A minibinder against a bacterial phosphoesterase

Let us start with an isoleucine. It sat on a surface loop of our target, a phosphoesterase from the Terrabacteria group, offering a greasy side chain between an exposed strand and a charged loop. A minibinder of 91 residues lay across it. The structures I will describe, and every shift in binding, came from computation and not from experiment.

The target sequence was: MQEVIVVSDNHGEVQHCLSVQNMYPDAIYIHCGDTQLKLEETPGFIQVKGNNDWLLDLPKQRIVEIEGVKVMICHGDQKAFPLEKTLPEEAGRLGCTLVCYGHTHIPLIHIHKGVNCVNPGSSRPHGNRDMSPASYAYLVLDQGKVIRKEIRRFK

The starting binder was: GRVTYTLLSFSYEKERDEDGDLYVTFKIDVRDDDGDESKLQRVIVINPENPFTPDDVLNDLRIIFGVGPDEDDDLMNDLADRIYAFFAANV

A model of the two together, with the target as the first chain:
């Protein structure tokens, strides 16, 4: 059983990104891009490049395996809309059953063609398009399955 | 053409926390024009600092489903009826 925390789109905000590592010390941490921080400011994240991170030495996409779950990680800025269809279709072609993305600043969890799709929204205060509190995604992966998935808020 | 969707089901869960913040999870199941189904959960938080309106939710749903801001769309018309009814009853 492995906890996974997904954050994205902090756009220079640092305290929320670091706080998840204290709140969930045994988790794997994923960042879906638009950090706008130096890499040394977010150690320990599996991280991809967003459209505002172009000077960072990061890939635009990653595929990782966690507890038997193949996970596609990307920002979403160079993908065809609607992302809610194109991302899970691409992830499925690559053998993934989870995709984590960002870009829209709209926290969202959905399933399409058996692929779990997770957008944590923005971890920056007032960063979400819906003006809701800063958010992250909390996942639990176990034995090849996503057994828990939810949007949580920073206090 | 963009992808079009048919609404299969709409429901919501709501929870009010100790500070009075209203957490709403909209559960929206759709089928696209290829016949593939998707189950979507959209969480919002309503409080005085985040005074959500029905149109705020619908504008985000347009982005999610790839529907233009002025585009007439059957899914969005269905969702508008449901979202407006939710706000009238609960907010």
């Amino acid at each position: 059983m492995q906890e996974v925390i997904v954050v994205s789109d902090n756009h220079g905000e640092v305290q929320h990104c670091l706080s998840v590592q204290n709140m969930y010390p045994d988790a794997i941490y994923i960042h879906c891009g638009d950090t706008q921080l130096k890499l040394e400011e977010t150690p320990g994240f599996i991280q991809v490049k967003g459209n505002n991170d172009w000077l960072l030495d990061l890939p635009k996409q990653r595929i990782v395996e966690i507890e038997g779950v193949k996970v596609m990680i990307c920002h979403g800025d160079q993908k065809a809309f609607p992302l809610e269809k194109t991302l899970p279709e691409e992830a499925g072609r690559l053998g993934c059953t989870l995709v984590c993305y960002g870009h829209t600043h709209i926290p969202l969890i959905h399933i399409h063609k058996g692929v779990n799709c997770v957008n944590p929204g923005s971890s920056r205060p007032h960063g979400n398009r819906d003006m809701s509190p800063a958010s992250y995604a909390y996942l639990v992966l176990d034995q090849g399955k996503v057994i828990r998935k939810e949007i949580r808020r920073f206090k | 053409g963009r992808v079009t969707y048919t609404l299969l089901s709409f429901s919501y869960e709501k929870e009010r926390d100790e500070d009075g913040d209203l957490y709403v999870t909209f559960k929206i199941d759709v089928r696209d024009d290829d016949g593939d189904e998707s189950k979507l959960q959209r969480v919002i938080v309503i409080n005085p600092e985040n005074p959500f309106t029905p149109d705020d939710v619908l504008n985000d749903l347009r982005i999610i489903f790839g529907v233009g801001p002025d585009e007439d769309d059957d899914l969005m018309n269905d969702l508008a009826d449901r979202i407006y009814a939710f706000f009238a009853a609960n907010v």

That isoleucine was target I106, and the binder's first helix covered it, while the binder's third strand paired with target I109 and I111. Each step made substitutions in the best binder so far, which I will call the template.

The first step combined K39D and N50R, and predicted affinity fell. On the third strand, K39 had shared a backbone hydrogen bond with target I111, while N50, in a loop, had rested against target M131 and S132. The variant could not be placed reliably, so its contacts were unknown and neither change of charge could be singled out.

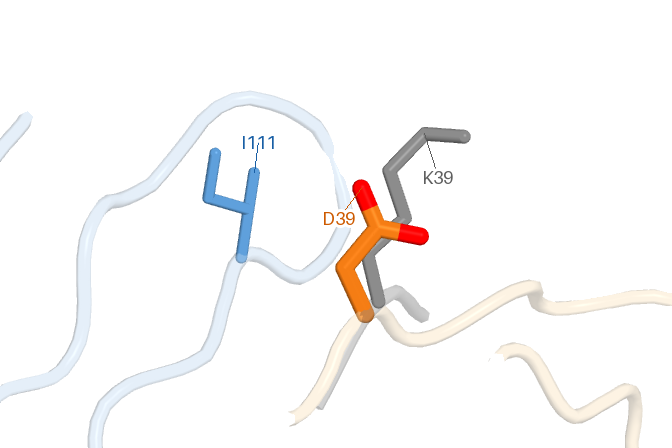
K39D beside target I111, with the variant overlaid on the template's pose, the old side chain in gray, the new one in orange and the target in blue. The close-ups each come from a single predicted structure, whose polar contacts are dashed; the text goes by what most predictions agree on, which may be fewer bonds.

Next came V45A and D60A, which underperformed in silico. V45, on the third strand, had touched target P133 and R153. D60, on the helix, had leaned on target I106 and formed a salt bridge with R129. No trustworthy complex emerged, but alanine presumably gave up packing at both sites, and it could not supply the charge.

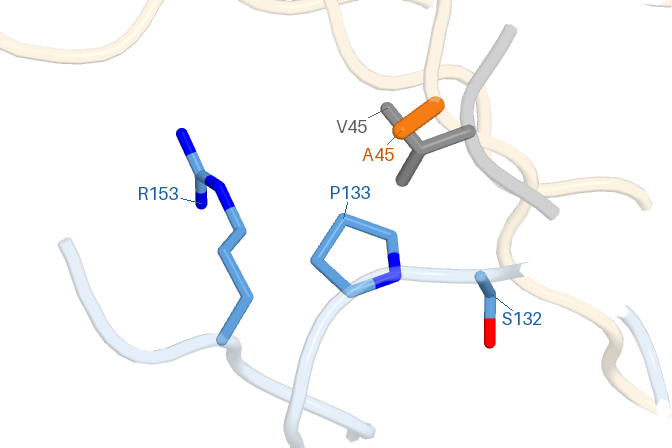
V45A with target S132, P133 and R153.

With D34I and D60E, the design came out behind in the prediction. The binder's loop residue D34 had paired with target K85, a salt bridge that isoleucine could not make. Glutamate kept the charge at position 60 but carried it farther out, perhaps awkwardly between target R129 and D130. The pose was too uncertain to tell.

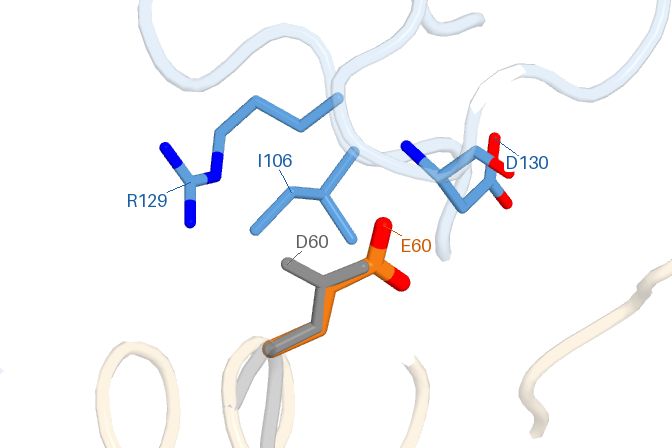
D60E, overlaid on the template's pose, near target I106, R129 and D130.

D60T, made alone, was predicted to diminish binding. Although it yielded no dependable pose, here the loss belonged to a single position. Threonine lacked the charge to pair with target R129, and since the glutamate variant had also lost, I would infer that aspartate's length may have mattered too. The starting design remained the template.

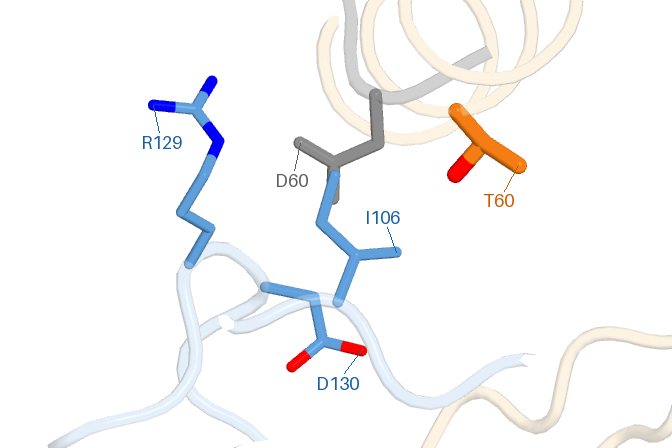
D60T among target I106, R129 and D130, superimposed on the template's pose.

Then came K39N and F52K, and predicted affinity rose sharply. N39 kept the hydrogen bond to target I111, which ran from backbone to backbone and needed no lysine. In the binder's loop, F52 had lain against target D130 and S132. K52 still touched D130 and also hydrogen-bonded to its backbone, so a positive donor plausibly suited this acidic spot better than a phenyl ring. Elsewhere, binder V3 met target P82, binder Y23 met target R153, and binder S38 gained a hydrogen bond to target E84. The credit could not be divided, and both substitutions entered the template.

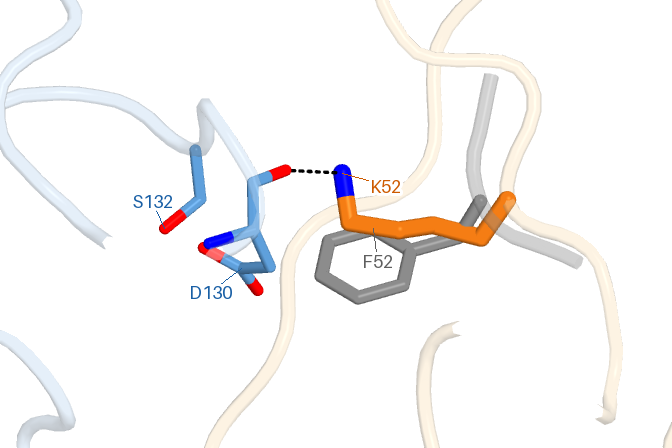
F52K beside target D130 and S132.

N39F with I44Y left the binder far less likely to bind, by the model. Both lay on the third strand, where N39 had bonded to the backbone of target I111 and I44 had only grazed target D130 and R153. The aromatic rings may have crowded the strand pairing, but with no credible pose, the contacts did not explain the loss.

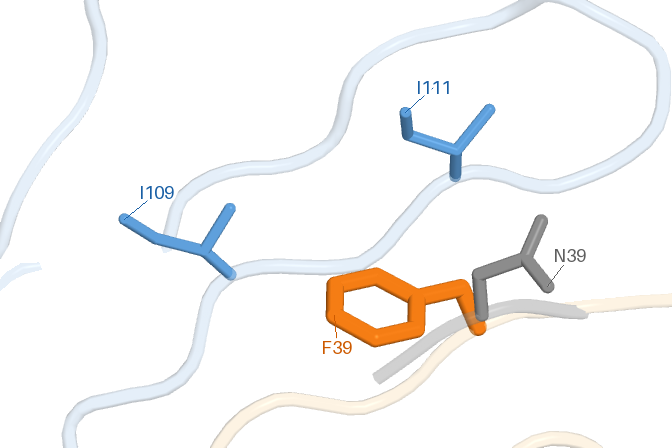
N39F near target I109 and I111, overlaid on the template's pose.

The pair D36T and L40I underperformed badly in silico. On the same strand, D36 had made a salt bridge with target K113, and L40 had nestled against target E84, L108 and H110. The new contacts could not be established. Threonine removed a charge, while isoleucine stayed greasy but branched closer to the backbone, and either could have spoiled the fit.

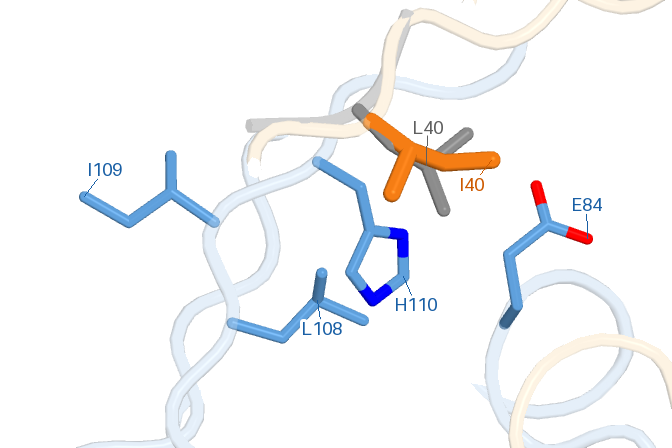
L40I, set onto the template's pose, with target E84, L108, I109 and H110.

At the same positions, D36G and L40A sent predicted affinity steeply down. Again the binder found no convincing placement. Glycine had nothing to offer target K113 and may have loosened the strand, while alanine was probably too short to fill leucine's place beside target L108 and H110.

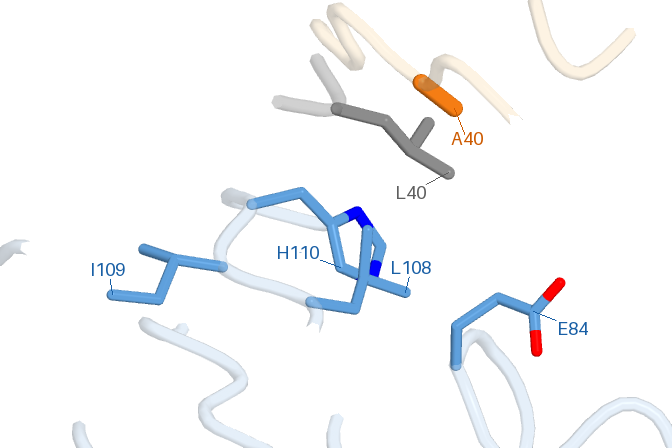
L40A with target E84, L108, I109 and H110.

D32Q together with I63Q came out far behind in the prediction. D32, on the second strand, had formed a salt bridge with target K85, and I63, on the helix, had covered target I106 and R129. Lacking a reliable structure, I can only suggest that glutamine's neutral amide replaced neither the charge at one site nor the hydrophobic surface at the other.

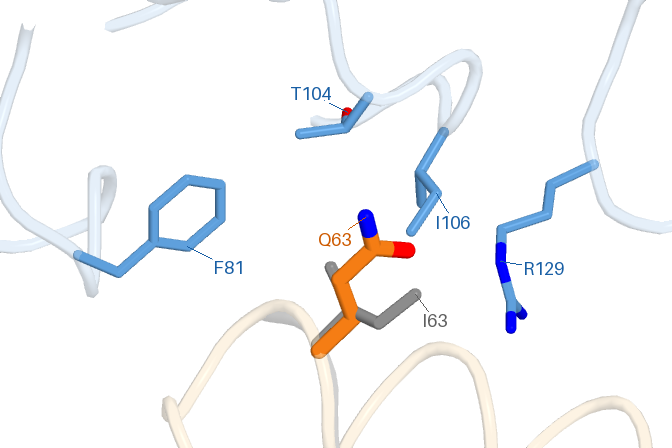
I63Q near target F81, T104, I106 and R129, superimposed on the template's pose.

The next step, K52N with I64K, was predicted to diminish binding greatly. K52 had bonded to the backbone of target D130, and the helix residue I64 had pressed against target E84, I106 and L108. The pose was unresolved. Asparagine may have fallen short of D130, and lysine probably sat poorly on that largely hydrophobic patch, even with E84 nearby.

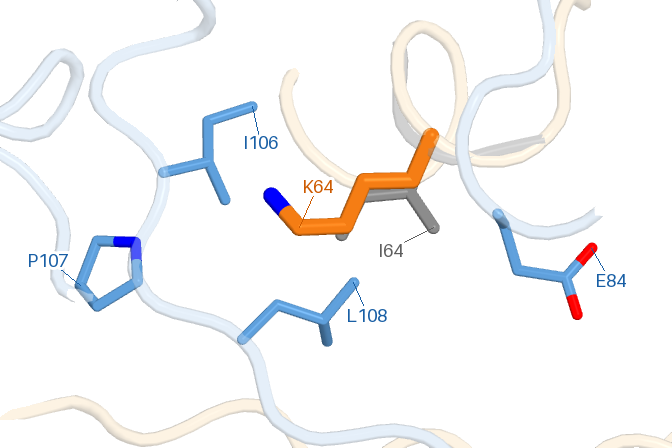
I64K, overlaid on the template's pose, with target E84, I106, P107 and L108.

After L40Y and G66Y, predicted affinity fell a long way. L40 had fitted against target E84, L108 and H110, whereas G66, in a loop, had scarcely reached target P82. Tyrosine may have been too bulky at either site, though no firm pose showed it. Isoleucine, alanine and tyrosine at position 40 had now all lost, suggesting a preference for leucine's shape, but each had come with another substitution.

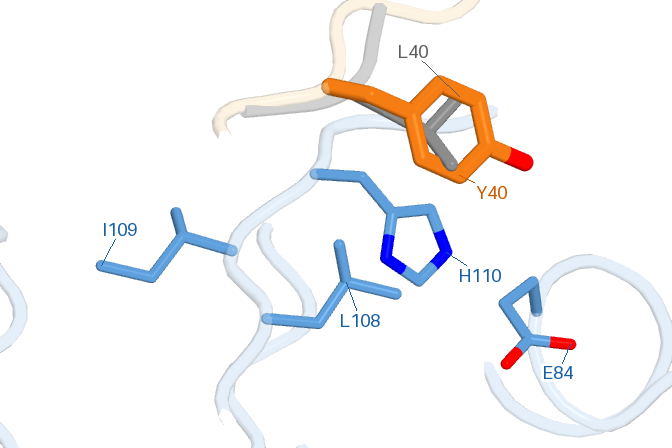
L40Y beside target E84, L108, I109 and H110.

Y5Q and D32E made a design much less likely to bind, by the model. Y5, on the first strand, had hydrogen-bonded to target E84, next to the bridge between binder D32 and target K85. Glutamine could still donate a hydrogen bond and glutamate was still negative, so altered reach was a possible cause. The complex was too uncertain to confirm it, and the template stayed as it was.

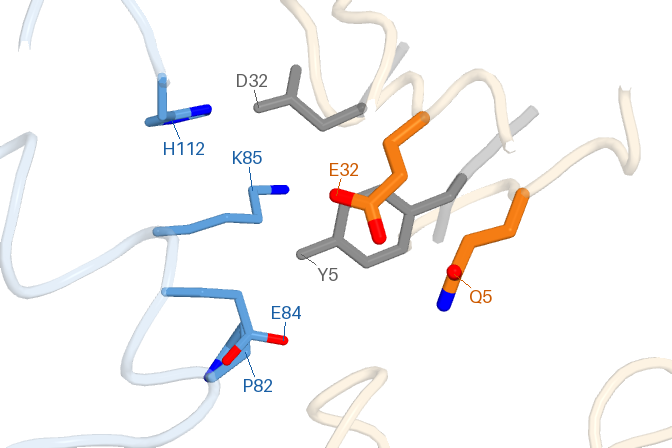
D32E and Y5Q with target P82, E84, K85 and H112.

R42L, on its own, outperformed the template in silico. From the third strand, R42 had touched target I106 and L108, bonded to the backbone of P107 and formed a salt bridge with D130, but it had also sat near the positive R153. Leucine kept only the contact with target L108. Meanwhile binder K52 took up a salt bridge with target D130, and binder V43 reached target I151. My reading is that leucine suited the greasy surface and relieved a repulsion, while the lysine compensated for the lost bridge. R42L was carried forward.

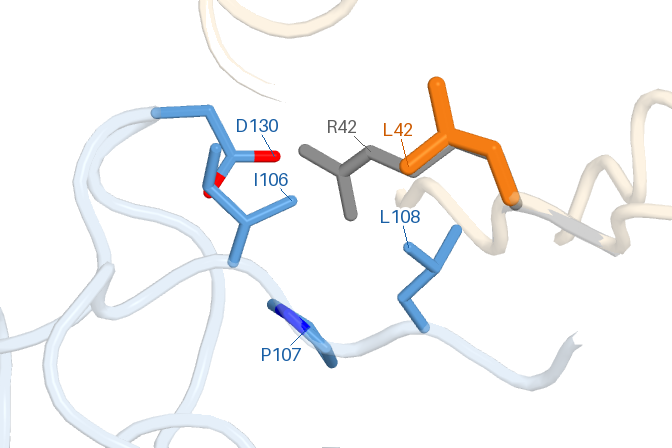
R42L among target I106, P107, L108 and D130.

V43P with K52H came out ahead in the prediction. On the third strand, proline retained valine's contact with target I151 and its backbone hydrogen bond to R153, and added packing against target P107. In the loop, histidine gave up lysine's salt bridge but still touched and hydrogen-bonded to target D130. The extra packing may have helped, though the substitutions were not tried separately. Both joined the template.

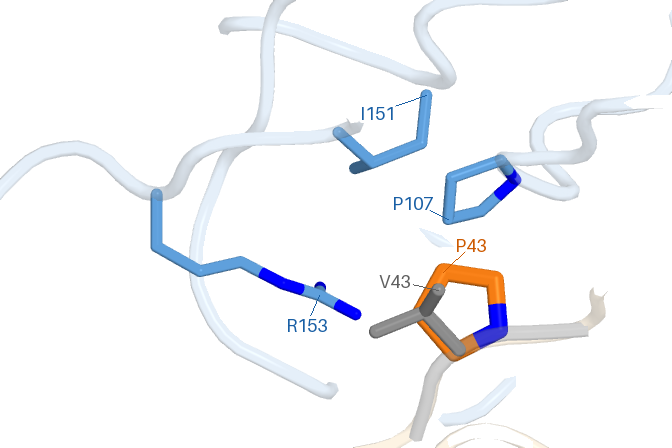
V43P with target P107, I151 and R153.

With Q41L and I63P, predicted affinity dropped sharply. The strand residue Q41 had paired its backbone with that of target I109, and I63 had rested on target T104, I106 and R129. There was no reliable pose to inspect. Proline may well have distorted the helix and its packing, but a cost from Q41L could not be excluded.

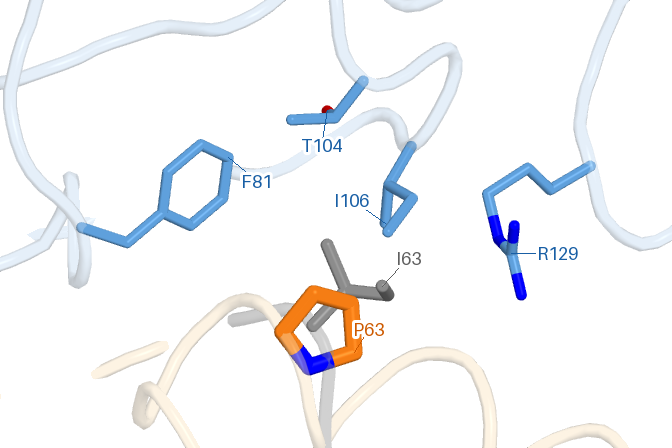
I63P near target F81, T104, I106 and R129, overlaid on the template's pose.

The best design overall therefore carried K39N, R42L, V43P and F52H, and it finished far ahead of the start in the prediction.

Its sequence was: GRVTYTLLSFSYEKERDEDGDLYVTFKIDVRDDDGDESNLQLPIVINPENPHTPDDVLNDLRIIFGVGPDEDDDLMNDLADRIYAFFAANV

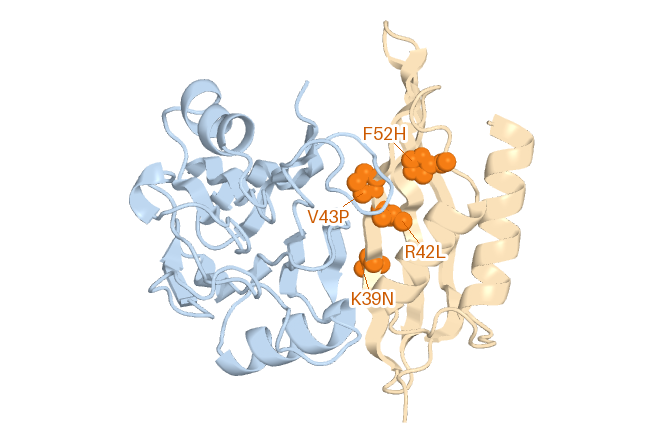
The whole final complex, with the target in pale blue, the binder in pale orange and the side chains that differ from the start as orange spheres.

So what did this target want? The predictions favored a binder strand paired through positions 39 and 41 with the backbone of target I111 and I109. Around it they favored moderately sized hydrophobic side chains: leucines at 40 and 42 against target L108, proline at 43 against target P107 and I151, valine at 45 against target P133, and helix isoleucines at 63 and 64 over target I106.

At the rim, they favored aspartates at 32 and 34 for target K85, at 36 for target K113 and at 60 for target R129, with hydrogen-bonding side chains at 5 for target E84 and at 52 for target D130. Only the preferences at 42 and 60 rested on single substitutions. With that caution, the predictions argued against removing or lengthening those aspartates, adding aromatic bulk to the pairing strand, keeping an arginine at 42 near target R153, or putting polar residues or proline on the helix's hydrophobic face.